Target, an Hpt domain-containing protein from an unclassified Aliivibrio: MYSHLRAFNAEDFAVGTSTINGTDDAQFFKVMLKEQLEHEIRGIDKEGIKETIHAIKGISSYGGLNRLYEICNKLEHYHQVIRVNSLKVMLEKEYMKIVNNKDFMN

Starting antibody Fv: VH: QVQLQQSGPELVRPGVSVKISCKGSGYTFIEYNIHWVKQSHAESLEWIGVILPELDDINYNQKFKDKATMTVDISSSTAYLELARLTSEDSAIYYCARDAYGKLAFAYWGQGTLVTVSS VL: DIVMTQTPKFLLVSAGDKVTITCKASQSIDDELTWYQQKPGQSPKLLIYYRDNRHTGVPDRFTGSGYGTDFTFTISTVQAEDLAVYFCQQTYSGPLTFGGGTKVEIK

Predicted starting complex, target first:
Amino acid sequence: MYSHLRAFNAEDFAVGTSTINGTDDAQFFKVMLKEQLEHEIRGIDKEGIKETIHAIKGISSYGGLNRLYEICNKLEHYHQVIRVNSLKVMLEKEYMKIVNNKDFMN
Amino acid sequence: QVQLQQSGPELVRPGVSVKISCKGSGYTFIEYNIHWVKQSHAESLEWIGVILPELDDINYNQKFKDKATMTVDISSSTAYLELARLTSEDSAIYYCARDAYGKLAFAYWGQGTLVTVSS
Amino acid sequence: DIVMTQTPKFLLVSAGDKVTITCKASQSIDDELTWYQQKPGQSPKLLIYYRDNRHTGVPDRFTGSGYGTDFTFTISTVQAEDLAVYFCQQTYSGPLTFGGGTKVEIK
Repeated sequence: MYSHLRAFNAEDFAVGTSTINGTDDAQFFKVMLKEQLEHEIRGIDKEGIKETIHAIKGISSYGGLNRLYEICNKLEHYHQVIRVNSLKVMLEKEYMKIVNNKDFMN
Repeated sequence: QVQLQQSGPELVRPGVSVKISCKGSGYTFIEYNIHWVKQSHAESLEWIGVILPELDDINYNQKFKDKATMTVDISSSTAYLELARLTSEDSAIYYCARDAYGKLAFAYWGQGTLVTVSS
Repeated sequence: DIVMTQTPKFLLVSAGDKVTITCKASQSIDDELTWYQQKPGQSPKLLIYYRDNRHTGVPDRFTGSGYGTDFTFTISTVQAEDLAVYFCQQTYSGPLTFGGGTKVEIK
């Protein structure tokens, strides 16, 4: 379903943040996006799984994180059977794909 | 067409193990969860657990933690349920089931695998 | 574990009758209640999820209602093909648990 989606879509990012790629404003929002994701991933606990998934889905929507958006869109309906550590590991793996994406780094 | 095809019936003696297969077709296997359900009689359904391939995770009902082992082979689109040290209490029909996309509801079921443990 | 108590265990009805099945949870499960139908010799079939959402292809005569601990499944005008065992299931918290089933027979 979403294995073909981009981890970072620079065109959707530019639209979602109202920025021009390669500018200081775009870099500022990339730093913000990174910090927001790190905050949510670090803070995951059993009681907050649903809220965390929903927050990351919102971040993904404006940030052009097409694959993470669809992953979260699906997972928010399974929070009852998700183990926290398994979710955290998966999110960390997707986070690394985003921040190491060459269009994100530039 | 989504299908879950289970392995055939098992007639076994107490103390041995059996391994049941569930082959998924007509969908992208890794994107959906597979549940296992035990039916001891017509009015008794018990959830054994779920395989969540996207999370590389398996979550068991604690009741079955020492009895059941669930595994998955992504390359063959097949989930497995192994039942250890069988007793007559393990005689049942075992189903695999797939949830609906983005819903914790079992929309597709295998045909069931009858396990009979003879004394 | 959340215990699901399903009543009655058995119903014998005539075609055209209204069937009502009750499912009670040992704690609040909000609206996280699913109903399955299992006809003789068949696998269970999903009818209703999240209390009142009919799965694709499920006839309008099947409805669900309730909230919290008390849930009702209704067949408004039962037909001969509705002969089955009906199960509720909570999906609020793992382990996912089923009710004890209700066998519906048609005269």

The site centres on target Tyr78, Gln80 and Val81. Heavy-chain Asn33, Asp99 and Leu104 meet Tyr78, while heavy-chain Trp47, Val50 and Leu104 join light-chain Leu96 around Val81. Heavy-chain CDR-H2 also reaches target Ile82, Arg83, Ser86 and Met90. Numbering runs sequentially along each chain, without an antibody scheme.

All structures here, and every gain, loss or tie, are computational estimates rather than measurements. Each variant is built on and compared with the reference, the best design up to that point.

## Variant 1

The heavy-chain L104Y variant is predicted to bind the target far worse. In CDR-H3, Leu104 lies against target Tyr78, Gln80 and Val81, and with tyrosine there the complex has no reliable pose. The larger, polar-tipped ring probably does not fit this central space.

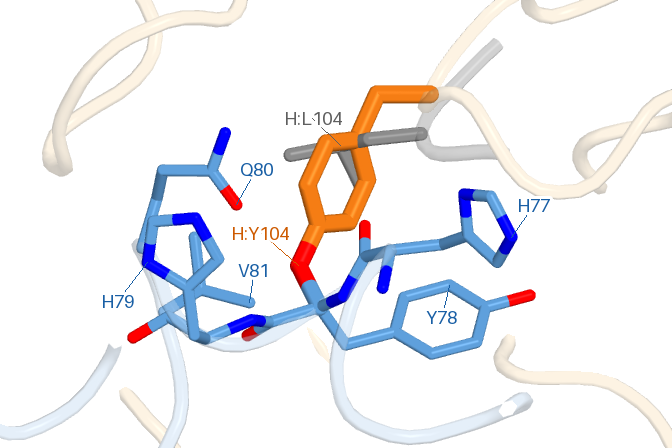
Heavy-chain L104Y near target Tyr78, Gln80 and Val81, with the old side chain gray, the new one orange and target residues blue. Dashes in these pictures mark polar contacts in a single prediction; the text goes by what most predictions agree on, which may be fewer bonds.

## Variant 2

With heavy-chain E31P, L55F and I58V and light-chain L96V, the modelled complex seems just as tightly bound. Heavy-chain Phe55 keeps target Met90 and trades Ile82 for Ile71, while Pro31 leaves Met1 and hydrogen-bonds through its backbone to Lys74. Light-chain Val96, being shorter, only grazes target Val81, and two contacts with Gln80 disappear. Gains and losses may cancel, and the reference stands.

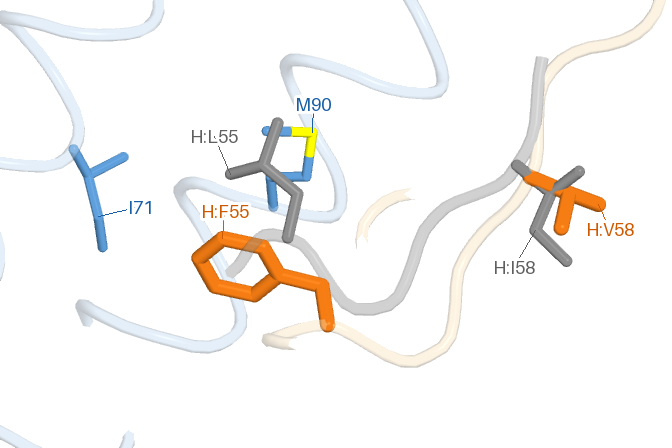
Heavy-chain L55F and I58V near target Ile71 and Met90, with the old binder overlaid on the new pose.

## Variant 3

With heavy-chain E54L, L55Y and Y101H and light-chain T91Y, affinity is predicted to decrease. The original residues touch target Tyr2, Ile82 and Met90, Lys74, and Gln80, respectively. The variant cannot be placed with confidence, so the contacts do not reveal which mutation is responsible.

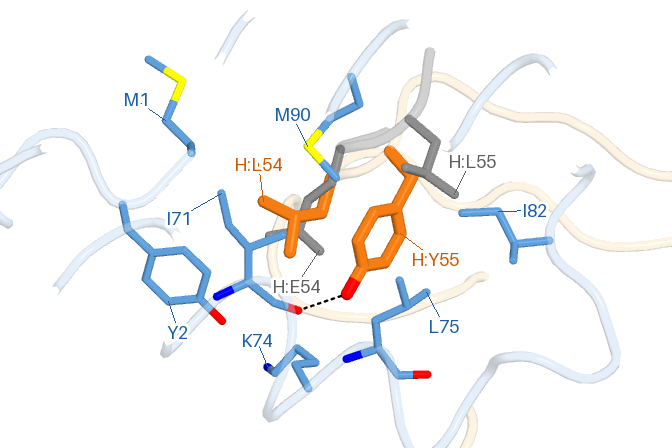
Heavy-chain L55Y and E54L near target Tyr2, Ile82 and Met90.

## Variant 4

The heavy-chain G102N variant is predicted to bind more favorably than the reference. Gly102 in CDR-H3 only brushes target Lys74 and His77. Asn102 rests against His77, and its backbone hydrogen-bonds to His77 and Tyr78. Light-chain Gly94 also gains a backbone-to-backbone bond with target Gln80, although heavy-chain Asp99 loses its bond to Tyr78 and Tyr101 leaves Lys74.

A side chain here plausibly adds contact surface and steadies a flexible loop against the end of the target helix. This variant becomes the reference.

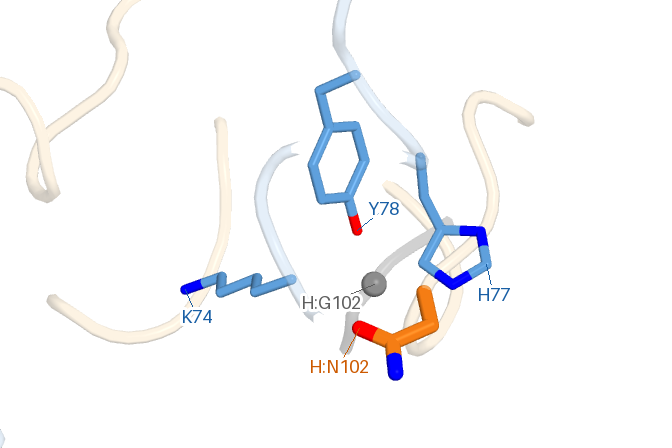
Heavy-chain G102N beside target Lys74, His77 and Tyr78.

## Variant 5

Combining heavy-chain L55E, D57N and K103Y with light-chain L96F greatly weakens predicted binding. No dependable pose emerges. In the reference, heavy-chain Leu55 sits on target Leu75, Ile82 and Met90, a nonpolar patch likely to resist glutamate. Heavy-chain Asp57 forms a salt bridge with target Arg83, which neutral asparagine cannot make. Either change could matter, as could the added bulk beside target Val81.

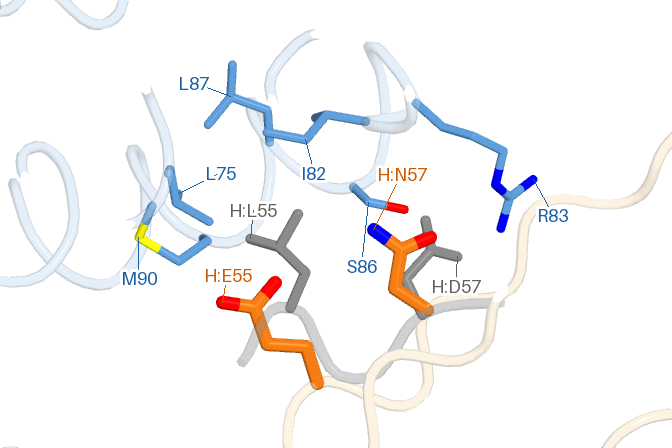
Heavy-chain L55E and D57N overlaid on the reference pose, near target Leu75, Ile82, Arg83 and Met90.

## Variant 6

The variant with heavy-chain E31I, V50M and N59L and light-chain Y50S is expected to bind far worse. Heavy-chain Val50 touches target Val81, and Asn59 hydrogen-bonds to that residue's backbone. Leucine cannot supply this side-chain bond, and methionine may crowd Val81, but the variant's pose is too uncertain to confirm either explanation.

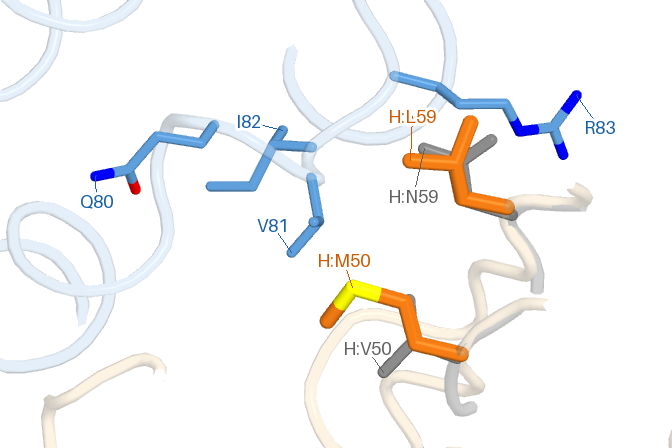
Heavy-chain N59L and V50M overlaid on the reference pose, near target Val81 and Arg83.

## Variant 7

With heavy-chain L55M, D99H, K103W and L104Y, the modelled complex seems far more loosely bound. It has no trustworthy pose. The three CDR-H3 mutations all enlarge residues next to target Tyr78. L104Y is very unfavorable alone and could account for the result, so little is learned about the others.

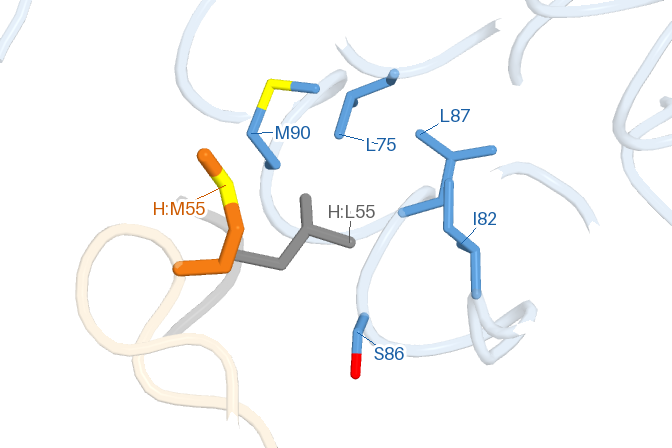
Heavy-chain L55M overlaid on the reference pose, near target Leu75, Ile82 and Met90.

## Variant 8

Given heavy-chain I30T, P53L and N102D and light-chain S93D, affinity is expected to increase. In CDR-L3, light-chain Ser93 only skims target Gln80, whereas Asp93 forms a salt bridge with target Lys46. Heavy-chain Asp102 keeps the packing and backbone bond to target His77, and Leu104 adds another backbone bond there. Heavy-chain Thr30 largely withdraws from target Met1, and Leu53 makes no lasting contact.

The new charge pair is a plausible contributor, though it is not tested alone. All four mutations enter the reference.

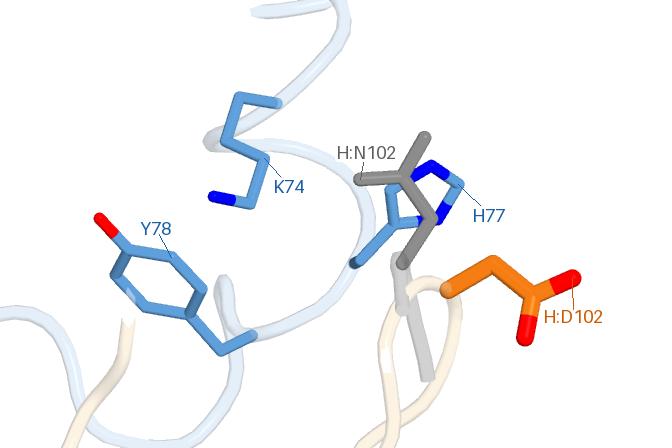
Heavy-chain N102D beside target Lys74, His77 and Tyr78.

## Variant 9

The variant with heavy-chain Y101K and A107E and light-chain N53T and Y92A is predicted to bind more favorably than the reference. The mutated residues' contacts do not explain this. Heavy-chain Lys101 puts a like charge near target Lys74, and the other three touch the target lightly or not at all.

The benefit may be indirect. Heavy-chain Asn33 now hydrogen-bonds to target Tyr78, Leu52 reaches Ile82, and both Glu54 and Asp102 form salt bridges with Lys74, although Glu54 gives up its bonds to Tyr2 and Tyr78. All four mutations are carried forward.

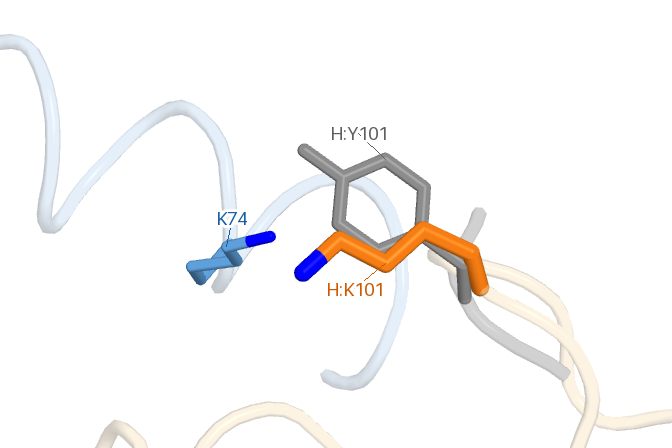
Heavy-chain Y101K near target Lys74.

## Variant 10

Introducing heavy-chain N33F, L52Y and K101R with light-chain G94F sharply weakens predicted binding. Heavy-chain Asn33 and Leu52 both lie against target Tyr78, and light-chain Gly94 bonds to the backbone of target Gln80. Aromatic rings at all three positions may overfill the interface, but there is no credible pose to check.

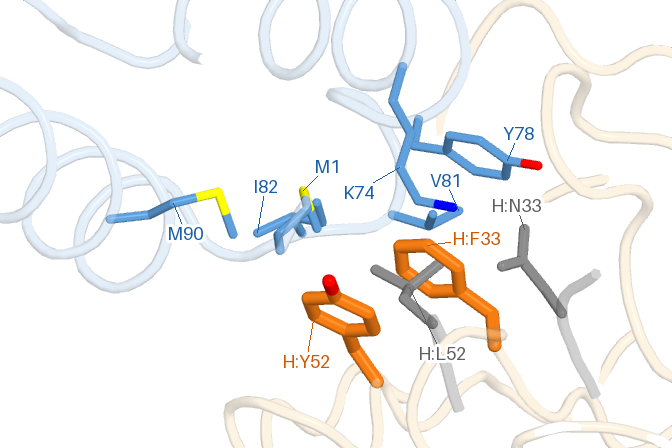
Heavy-chain N33F and L52Y near target Tyr78, Val81 and Ile82.

## Variant 11

The variant with heavy-chain A100Y, D102L and K103V and light-chain D93N is predicted to bind far worse. Heavy-chain Leu102 retains the packing and backbone bond to target His77 but cannot pair with Lys74. Light-chain Asn93 likewise loses the salt bridge to target Lys46. Heavy-chain Tyr100 and Val103 offer no stable contact in return. Losing both charge pairs is a likely cause, though their shares cannot be separated.

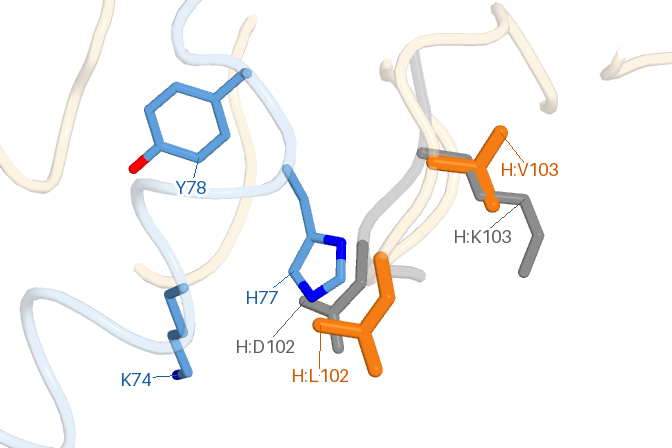
Heavy-chain D102L and K103V near target Lys74, His77 and Tyr78.

## Variant 12

With heavy-chain E54Y, N59Y and D102L and light-chain A92Y, the modelled complex seems more loosely bound. Heavy-chain Tyr54 and Leu102 still touch target Lys74, but both salt bridges to it are gone. Heavy-chain Tyr59 keeps only target Val81, losing Ile82 and the bond to the Arg83 backbone, while Asn33 and Leu52 leave Tyr78. New nonpolar contacts with target Met1 and Leu75 apparently do not make up for these losses.

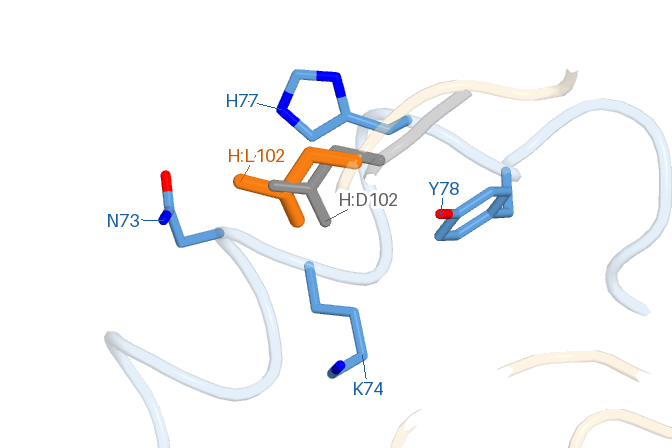
Heavy-chain D102L beside target Lys74, His77 and Tyr78.

## Variant 13

With light-chain E32I, affinity is expected to decrease. Glu32 in CDR-L1 only just reaches target Gln80, and Ile32 makes no steady contact. Light-chain Thr91 gains a backbone bond to Gln80, but heavy-chain Asn33 and Asn59 lose their bonds to target Tyr78 and Arg83. The direct contact is too slight to explain the drop; the glutamate may help orient the binder or suit the solvent-exposed rim better.

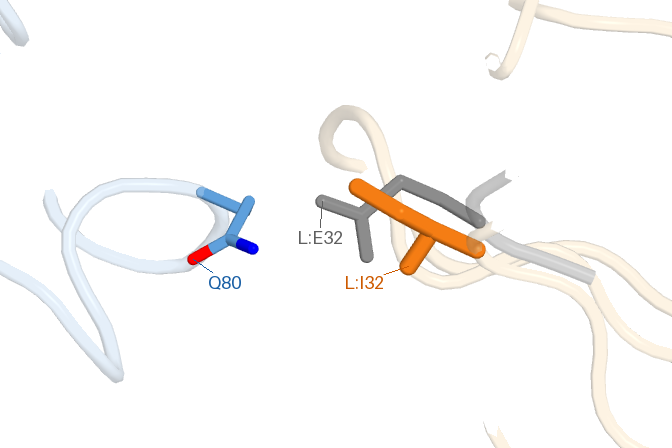
Light-chain E32I near target Gln80.

## Variant 14

The variant with heavy-chain N33K and E54L and light-chain A92R and L96I is predicted to bind much less favorably than the reference. Heavy-chain Lys33 touches target Tyr78 without hydrogen-bonding to it. Heavy-chain Leu54 spreads over target Met1, Tyr2, Lys74 and Leu75 but forfeits the salt bridge. Light-chain Ile96 keeps target Val81, and Arg92 remains marginal. Removing an acid and adding two bases may be costly against this lysine-bearing surface.

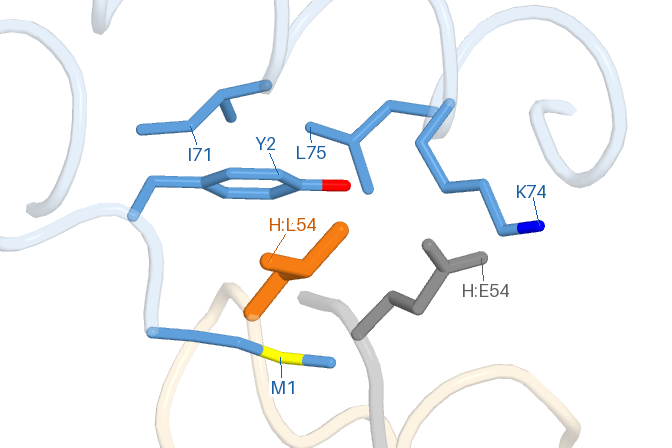
Heavy-chain E54L near target Met1, Tyr2, Lys74 and Leu75, with the old binder overlaid on the new pose.

## Variant 15

Combining heavy-chain N33P, D56S and D99G with light-chain G94A has essentially no effect on predicted binding. Heavy-chain Pro33 stays against target Tyr78 without a hydrogen bond, and the Ala100 backbone supplies one instead. Light-chain Ala94 preserves the backbone bond to target Gln80 and adds contact with Val81. Small residues seem tolerable at these positions, and the reference is unchanged.

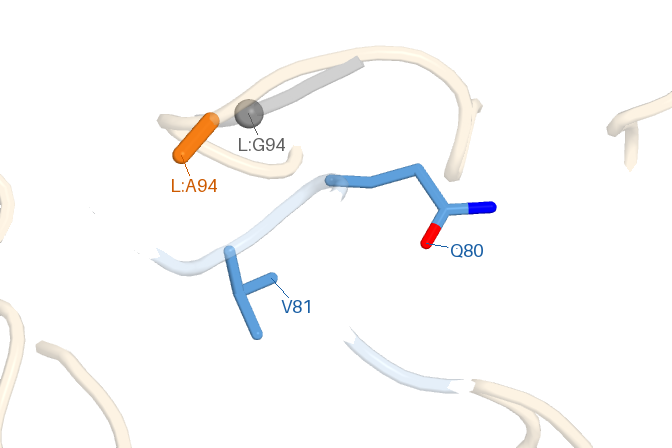
Light-chain G94A beside target Gln80 and Val81.

## What the predictions favor

The best design is variant 9, with a confidently modelled interface and far better predicted binding than the start. It carries heavy-chain I30T, P53L, Y101K, G102D and A107E, and light-chain N53T, Y92A and S93D.

Final sequence: VH: QVQLQQSGPELVRPGVSVKISCKGSGYTFTEYNIHWVKQSHAESLEWIGVILLELDDINYNQKFKDKATMTVDISSSTAYLELARLTSEDSAIYYCARDAKDKLAFEYWGQGTLVTVSS VL: DIVMTQTPKFLLVSAGDKVTITCKASQSIDDELTWYQQKPGQSPKLLIYYRDTRHTGVPDRFTGSGYGTDFTFTISTVQAEDLAVYFCQQTADGPLTFGGGTKVEIK

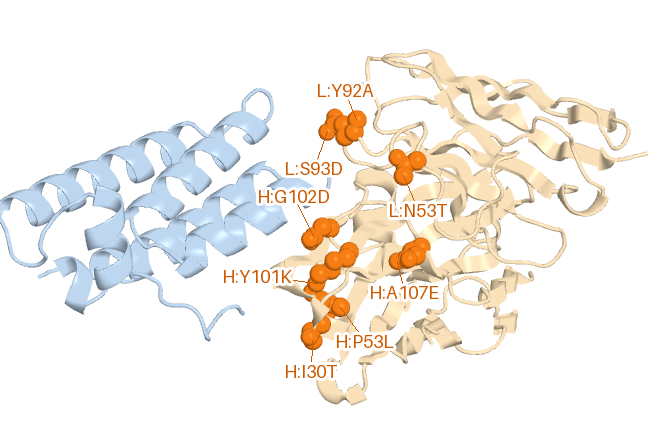
The final complex, with the target pale blue, the binder pale orange and side chains that differ from the start as orange spheres.

The predictions favor a closely fitted core around target Tyr78 and Val81, formed by heavy-chain Trp47, Val50, Leu52 and Leu104 and light-chain Leu96. Heavy-chain 55 appears to suit a nonpolar residue facing target Met90, such as leucine or phenylalanine. Heavy-chain 33 and light-chain 94 seem best kept small, while heavy-chain Asn59 provides a bond to the target backbone.

Around that core, they favor acids at heavy-chain 54 and 102 for target Lys74, and at light-chain 93 for target Lys46, although these are only tested within groups of mutations. Heavy-chain 102 also benefits from a short polar side chain resting on target His77.

The clearest mutations to avoid are heavy-chain L104Y and light-chain E32I, each unfavorable alone. More tentatively, avoid crowding target Tyr78 and Val81 with new aromatic rings, or exchanging the lysine-facing acids for nonpolar residues.